# Nanobody swaps against a bacterial DUF3795 domain-containing protein

Target sequence: MEFKYDAYCGLYCGACGVLIANERDKLEELAKAWKVEPEKLECHGCKSETSSSFCVSCNIRSCAESKDIDFCFQCEQFPCTRLVEFKNDKYTHHSIILRNLAFIRDKGVGEWLEEQRIRWSCPSCGERFSWYDEICKKCGRKLHNCVNDLKTVQHFEKTEGEPQ

Starting nanobody, numbered sequentially like the target: EVQLLESGGGLVQPGGSLRLSCAASGRVTRINYGAWFRQAPGKERELVSEIKNDGSTKYADSVKGRFTISRDNSKNTLYLQMNSLKPEDTAVYYCNAAVVSYGYELDYWGQGTLVTVSS

A model of the two together, with the target as the first chain:
């Protein structure tokens, strides 16, 4: 079963710490740290046949699947209340999804996936990192993570009028 | 494993003050989102205050101007400063936080601390 990194909502699953743990055979370590069964952390991506217990009941995923669309920007209601609430919820890595969806719409998913692969690789050594990593675990370089992205998104929306 | 441990509750007279603390223990990198909820007997749990990743805050109308939420990531602790306490503030107060541990962000709840405001 291959890993899939694009999501209906515009998240890049390749930067998800749970998915990275799956790829690196680190599920047992993570499960122990979180006191959950390792099976609940099995994940090959939002669009794969295997997704974690955090994603299996996602109402954005089920909505997109019911409409047989690949991305939320293809829906006539885009951007819907559900998607905007998700973008603005407590989890920082959701904040960029509308910009990601715009990129995918304008440039295609293939170009976006390559851009995201580079974006979530350490610029000094190429080591892959996840949404909340602050320091590259391989070379120690300070990373530009999703918390840094949040500040950029908020500034842009306040000064440039980017659609919500 | 990450645990949230509340402290600072107790009995206080109307007009008094208390400071609640919520310490995140275990391997904690940072607290990104924090919130305090409360539940009075016979009522639903309600949001009292939250502090988001960017530092912005929100307060229930009933506590605005009296309560202040803060976060100290050097101590991995959330605080709720409660001033000008009223009998209506009597409740069990619960800490809620999105905590980064092992490079992942997960949602945690404390077990609660009782605040009683009475003469």
């Amino acid at each position: 079963m291959e890993f899939k990194y694009d999501a209906y909502c515009g998240l890049y699953c390749g930067a998800c710490g749970v998915l990275i743990a799956n790829e690196r055979d680190k599920l047992e370590e993570l499960a122990k740290a979180w006191k959950v069964e390792p099976e609940k952390l099995e994940c090959h991506g939002c669009k794969s046949e295997t997704s974690s217990s955090f994603c299996v009941s996602c109402n954005i995923r089920s909505c997109a699947e019911s409409k047989d669309i690949d991305f939320c920007f293809q829906c006539e209601q885009f951007p819907c209340t559900r998607l905007v609430e998700f973008k603005n919820d407590k989890y920082t890595h959701h904040s960029i999804i509308l910009r990601n969806l715009a990129f995918i719409r304008d440039k295609g998913v293939g170009e976006w996936l390559e851009e995201q692969r580079i974006r979530w690789s350490c610029p000094s050594c190429g080591e892959r990192f996840s949404w909340y990593d602050e320091i590259c675990k391989k070379c120690g370089r300070k990373l530009h993570n999703c918390v840094n992205d949040l500040k950029t998104v908020q500034h842009f929306e306040k000064t440039e009028g980017e659609p919500q | 494993e990450v645990q949230l441990l509340e402290s600072g509750g107790g009995l206080v007279q109307p007009g008094g003050s208390l400071r609640l603390s919520c310490a995140a223990s275990g391997r904690v990198t940072r607290i990104n989102y924090g919130a305090w909820f409360r539940q009075a007997p016979g009522k639903e749990r309600e949001l009292v205050s939250e502090i988001k990743n960017d530092g912005s805050t929100k307060y229930a109308d009933s506590v605005k101007g009296r309560f202040t939420i803060s976060r100290d990531n050097s101590k991995n602790t959330l605080y709720l400063q409660m001033n000008s306490l009223k009998p209506e503030d009597t409740a069990v107060y619960y800490c809620n936080a999105a905590v980064v541990s092992y490079g992942y962000e997960l949602d945690y709840w404390g077990q609660g601390t009782l605040v009683t405001v009475s003469s």

All structures and binding effects here come from computation, and only experiments could confirm them.

## CDR2 and its flanking loops

The first variant combined K52T in the nanobody's CDR2 with Y104G in CDR3. The starting design had no reliable placement on the target, so neither old residue had known partners. Predicted binding was weaker. The variant's placement was just as uncertain, leaving no contacts to explain the loss.

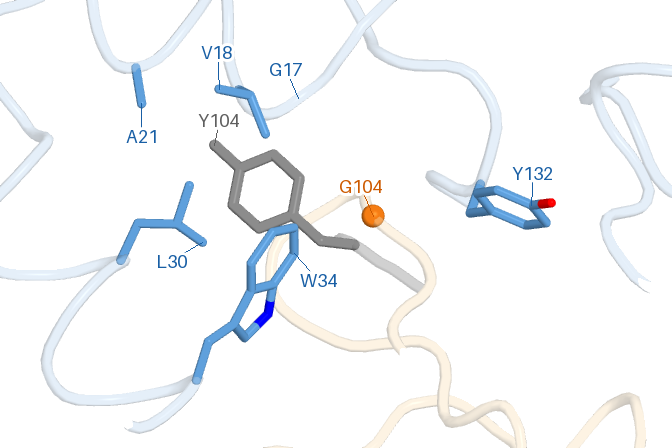
Y104G near target G17, L30 and W34, with the old side chain in gray, the new one in orange and target residues in blue. In every panel, a dashed line is a polar contact in that particular model; the text follows the consensus of the predictions, so the two can differ.

N53E replaced a CDR2 asparagine, likewise without assignable contacts, in the starting design. This variant was predicted to bind more weakly. It did not settle on the target either, so whether length or charge was responsible remained open.

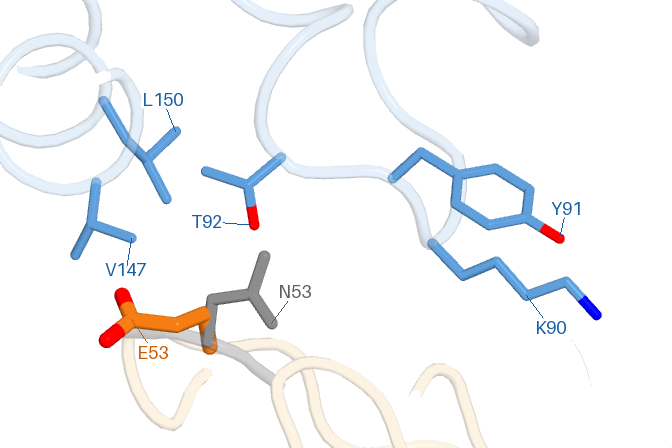
N53E with target K90, Y91 and T92.

D54W changed the neighboring aspartate, whose partners were also unknown. The modelled interaction got much stronger, and this variant became the incumbent. The nanobody now had a defined position, with W54 against target N88 and L150, both in helices, and the loop residue H155. The broad indole ring probably supplied an anchor, covering the leucine and histidine as a small, charged carboxylate could not.

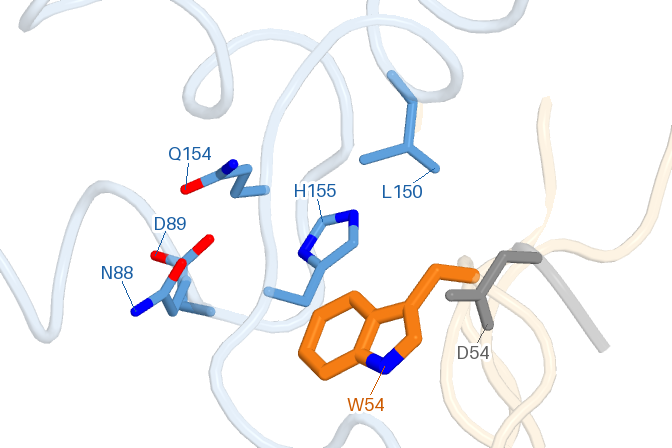
D54W with target N88, L150 and H155.

Next came N53R with W54D. In the incumbent, N53 hydrogen-bonded to target T92 and the backbone of K90 and touched L150, while W54 lay against target N88, L150 and H155. The pair was predicted to diminish binding sharply, and the defined placement vanished. Restoring the aspartate could have been enough to do this, so the arginine's effect could not be judged.

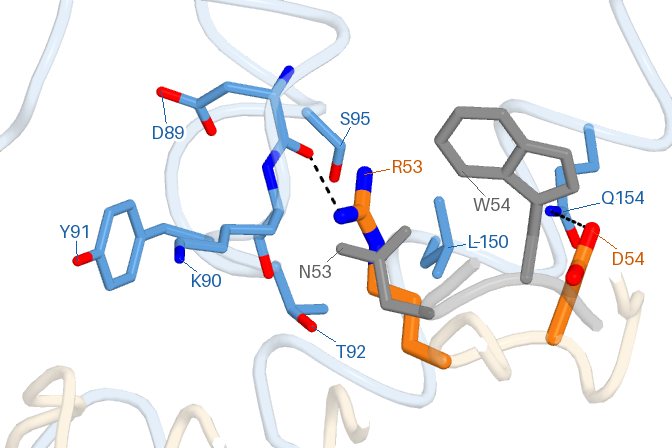
N53R and W54D with target K90, T92 and L150.

## CDR3 and the surfaces around target K90 and W34

Y102M and D107I both altered CDR3. Y102 had rested on the target helix at A33 and W34, and D107 had formed a salt bridge with target K90. Predicted binding was stronger, and both swaps entered the incumbent. M102 made no persistent contact, whereas I107 packed against target K90 and Y91. A lysine offers a hydrocarbon stem as well as a charge, and covering that stem and the adjacent ring may have been worth more than an exposed salt bridge. The swaps were not tested separately, however.

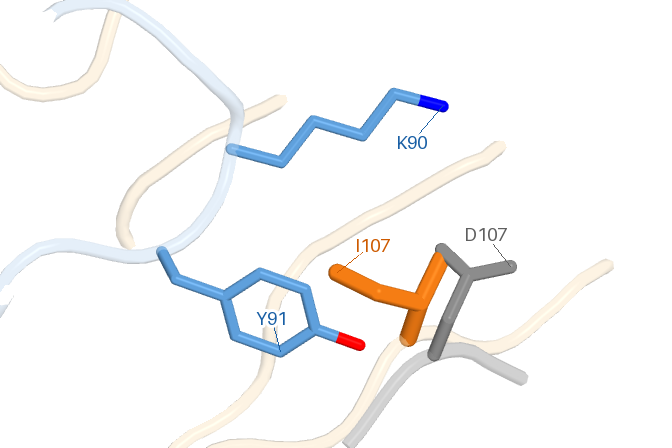
D107I with target K90 and Y91.

W54D was then paired with K58N in CDR2. The tryptophan still lay against target N88, L150 and H155, while K58 had no lasting partner. This variant was predicted to bind far more weakly and could no longer be placed reliably. Since K58 lay outside the contact surface, losing the tryptophan was the likelier cause.

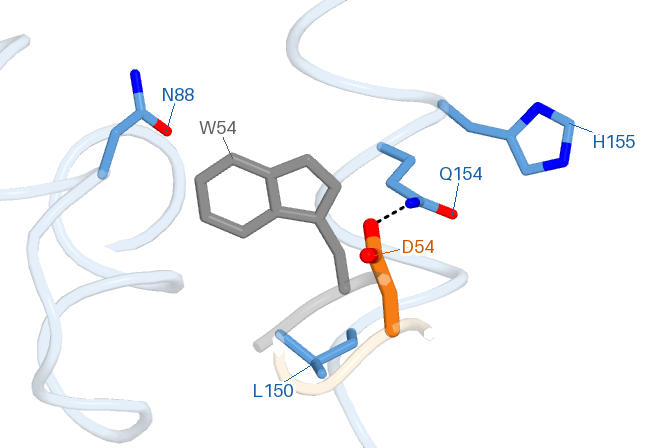
W54D with target N88, L150 and H155.

Y33N in CDR1 and L106A in CDR3 shortened side chains that rested on target K90 and W34, respectively. The modelled interaction became much weaker, with no dependable docking position. Each swap removed nonpolar surface, from the lysine's stem in one case and the tryptophan's ring in the other, and either could have accounted for the loss.

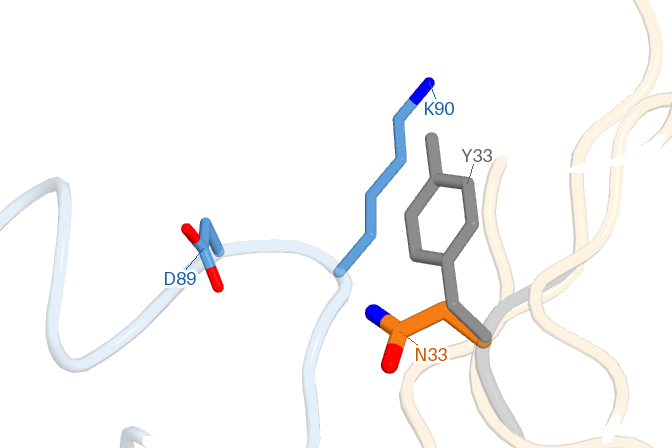
Y33N with target D89 and K90, with the variant superimposed on the earlier design's pose.

## CDR3 beside target Y132

G103D and E105Q were introduced together. The nanobody's G103 only grazed target S130, Y132 and D133. Its E105 lay against target Y91 and Y132 and hydrogen-bonded to Y132 and to both the side chain and backbone of T92. Predicted binding was essentially unchanged, so the incumbent stayed. D103 gained a salt bridge to target K137 but sat close to the like-charged D133, effects that may have cancelled. Q105 kept hydrogen bonds to target T92 and Y132 and reached the K90 backbone, while N53 gained a bond to the target's D89 backbone. Position 105 may therefore have needed hydrogen bonding more than charge.

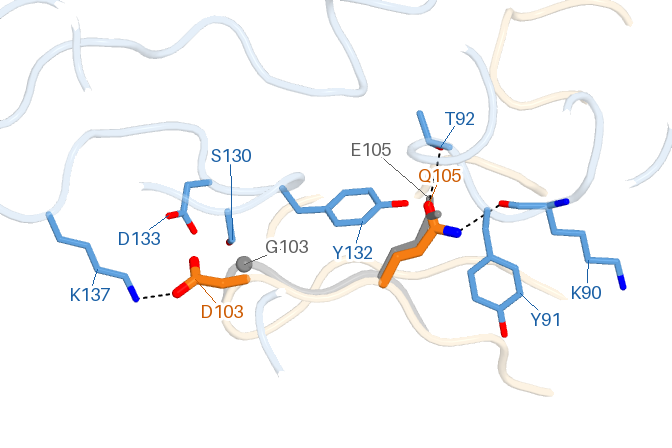
E105Q and G103D with target T92, Y132, D133 and K137.

V100D put an acid in place of a CDR3 valine that packed against target Y132. The swap was predicted to diminish binding and was dropped. D100 still touched the tyrosine but lay near target E134. Repulsion and the cost of partly burying a carboxylate probably outweighed a new salt bridge between the nanobody's R30 and that same glutamate.

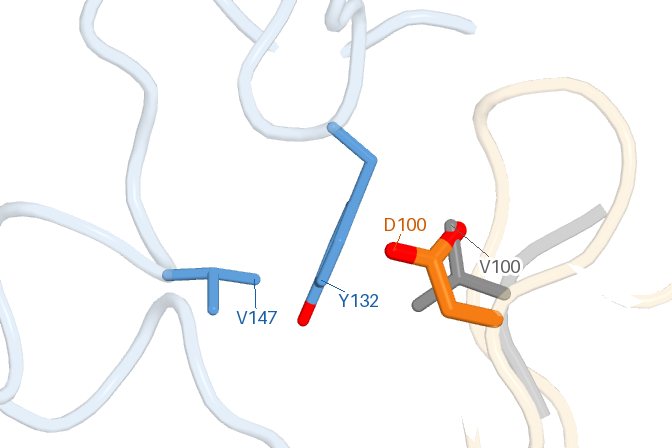
V100D with target Y132 and V147.

## Around target T92 and L150

N53T was combined with I107V. N53 had hydrogen-bonded to target T92 and the K90 backbone, and I107 had covered target K90 and Y91. Although both swaps were chemically mild, predicted binding was much weaker and the placement became uncertain. Threonine may have failed to reproduce the amide's hydrogen bonds, or valine may have been too short to maintain the packing.

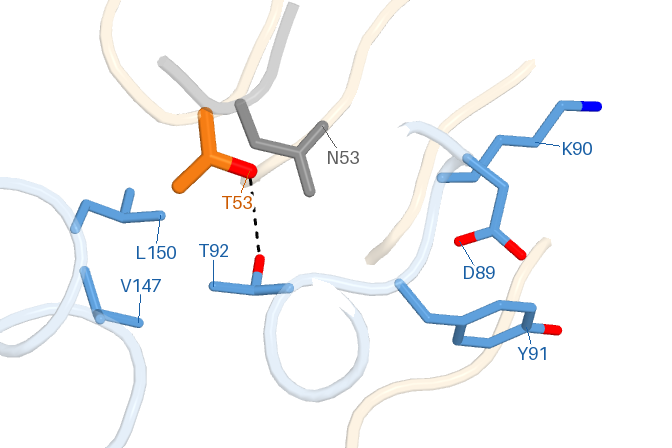
N53T with target K90, Y91 and T92.

W54F and Y104F kept both positions aromatic. W54 had contacted target N88, L150 and H155, and Y104 had lain among target G17, L30 and W34. The modelled interaction got far weaker, and no convincing arrangement of the complex remained. Phenylalanine may have been too small to replace the indole, though the loss of the tyrosine's hydroxyl could not be excluded as a cause.

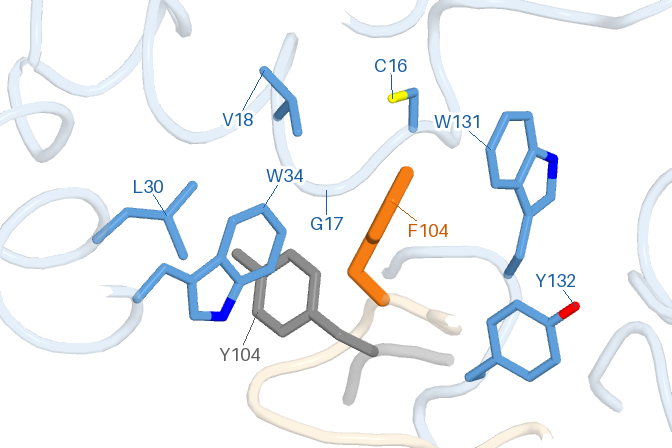
Y104F with target G17, L30 and W34.

Another variant joined N32Y in CDR1 to W54L. N32 had hydrogen-bonded to target T92, and W54 occupied its patch at target N88, L150 and H155. The result was predicted to bind much more weakly, and the nanobody shifted on the target. Y32 lay against target Y132 and V147 and hydrogen-bonded to E134, while L54 touched target L150 and K151. New contacts formed near the nanobody's N-terminus and at R27, but T29 left target E134, R30 left V147, and N53 lost the K90 backbone. A bulkier residue at 32, a smaller one at 54, or both probably upset the original fit.

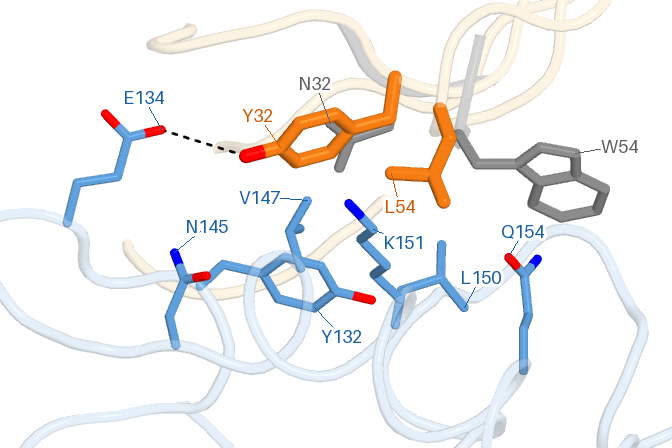
W54L and N32Y with target Y132, E134, V147, L150 and K151, with the old binder superimposed on the new pose.

## CDR3 against the target's W34 helix

S101V was paired with Y104G. S101 had no regular partner, whereas Y104 lay against target G17, L30 and W34. This variant was predicted to bind more tightly and became the incumbent. V101 packed on target W34, while G104 only brushed W34 and Y132. The nanobody's M102 now reached target L30 and made a backbone hydrogen bond to W34. Valine suited the indole's nonpolar face, and glycine may have let the loop settle against the helix. Y104G had earlier accompanied a predicted loss, with K52T in an unanchored design, so it could not be credited alone.

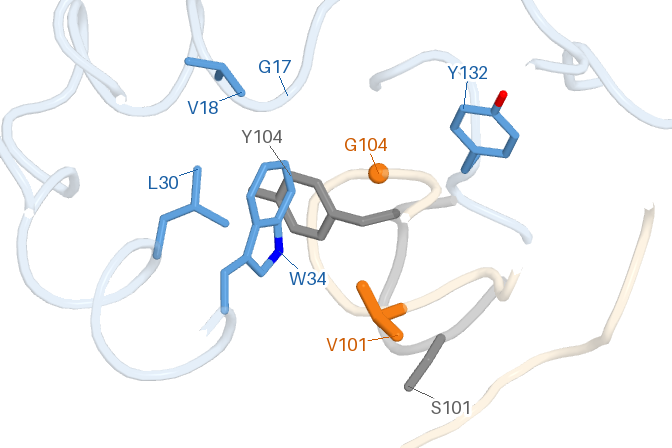
Y104G and S101V with target L30, W34 and Y132.

G104M gave a long side chain to that glycine, which had only fleeting contact with target W34 and Y132. Predicted binding was much weaker. M104 reached target C16, G17, V18, W34 and W131, and M102 touched A33. However, the backbone hydrogen bond to target W34 passed from M102 to V101, and T29 lost target E134. Tyrosine had fitted here before V101 arrived, so size alone was not a full explanation. More likely, methionine pushed this version of the loop into a less favorable arrangement despite its added contacts.

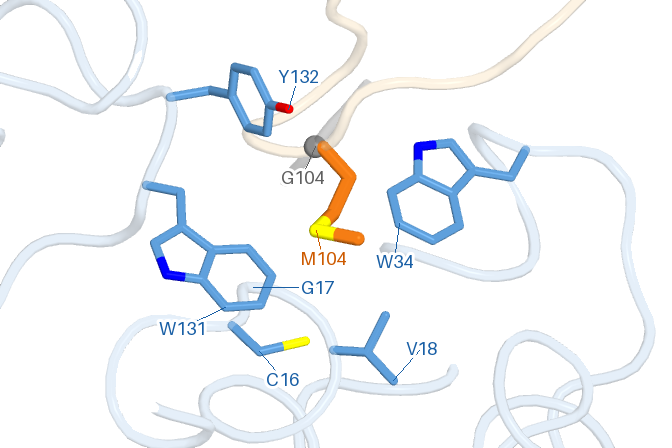
G104M with target C16, G17, V18, W34 and W131.

## The hydrogen bonds at target K90 and T92

Y33Q and N53D changed nanobody residues that converged on the same target segment. Y33 had packed on target K90, and N53 had hydrogen-bonded to that lysine's backbone and to T92. The pair was predicted to diminish binding greatly, and the nanobody lost its defined position. Aspartate lacks the amide NH that can donate to a backbone carbonyl, and glutamine lacks a ring to lay against the lysine. Either could have mattered.

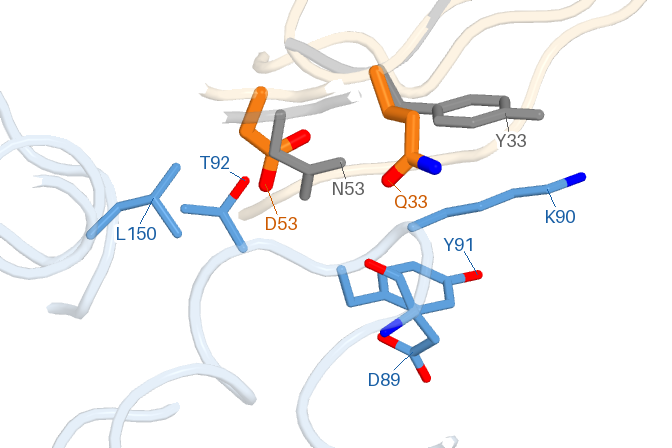
N53D and Y33Q with target K90 and T92, with the variant superimposed on the earlier design's pose.

N32S and E105D each shortened a polar side chain. Both old residues had hydrogen-bonded to target T92, and E105 also bonded to Y132 and lay against it and Y91. The modelled interaction got much weaker. S32 merely skimmed target K90 and T92, and D105 kept its bonds to Y132 and the T92 backbone but lost the threonine's side chain. Elsewhere, T29 left target E134, the backbone bond to W34 moved from M102 to V101, and Y108 gained a bond to the W34 backbone. Together, the shorter residues probably lacked the reach to hold T92.

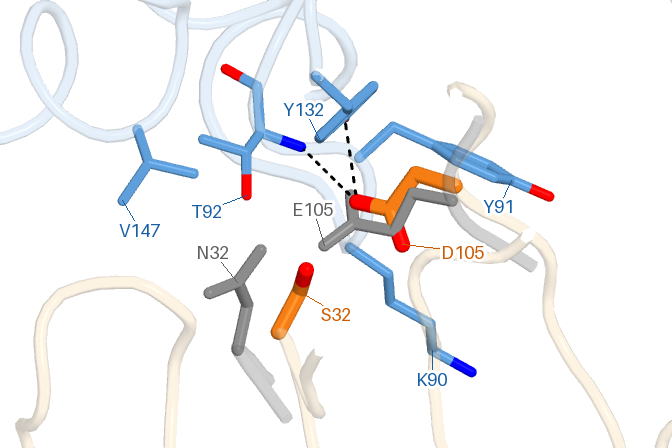
E105D and N32S with target K90, Y91, T92 and Y132.

## What the target wants from a binder

The best design carried D54W, S101V, Y102M, Y104G and D107I. It had a confidently modelled interface and was predicted to bind far more tightly than the start.

Final sequence: EVQLLESGGGLVQPGGSLRLSCAASGRVTRINYGAWFRQAPGKERELVSEIKNWGSTKYADSVKGRFTISRDNSKNTLYLQMNSLKPEDTAVYYCNAAVVVMGGELIYWGQGTLVTVSS

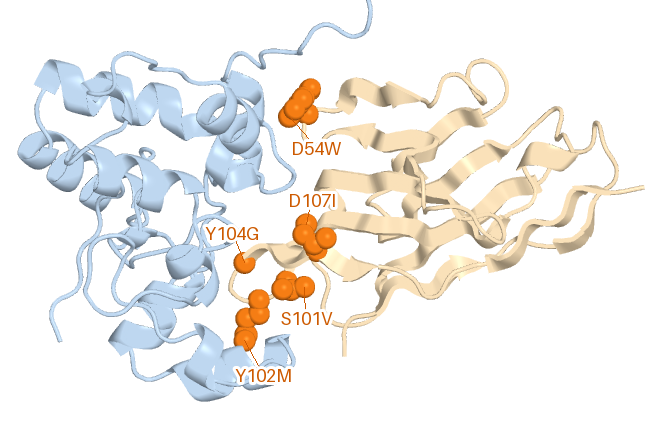
The whole final complex, with the target in pale blue, the binder in pale orange and side chains that differ from the start as orange spheres.

The predictions favored tryptophan at binder position 54 above all. In the final model it covered target N88, L150 and H155 and hydrogen-bonded to E157, as did the nanobody's S56. Every variant that replaced it fared much worse, though each carried a second swap.

Around target T92, they favored hydrogen-bonding side chains of the right reach: asparagine at binder positions 32 and 53, and glutamate, or possibly glutamine, at 105. Target K90 and Y91 suited nonpolar cover, with Y33 on the lysine and I107 on both. On the target's W34 helix, the preferred combination was V101, M102 and L106, with glycine at 104, while nonpolar V100 suited target Y132.

The clearest things to avoid were an acid at binder position 100, near target E134, and methionine at 104 in the final loop. Paired swaps also argued against shrinking residues 33, 106 or 107 or disturbing the bonds to target T92. Extra contacts and salt bridges did not by themselves strengthen predicted binding.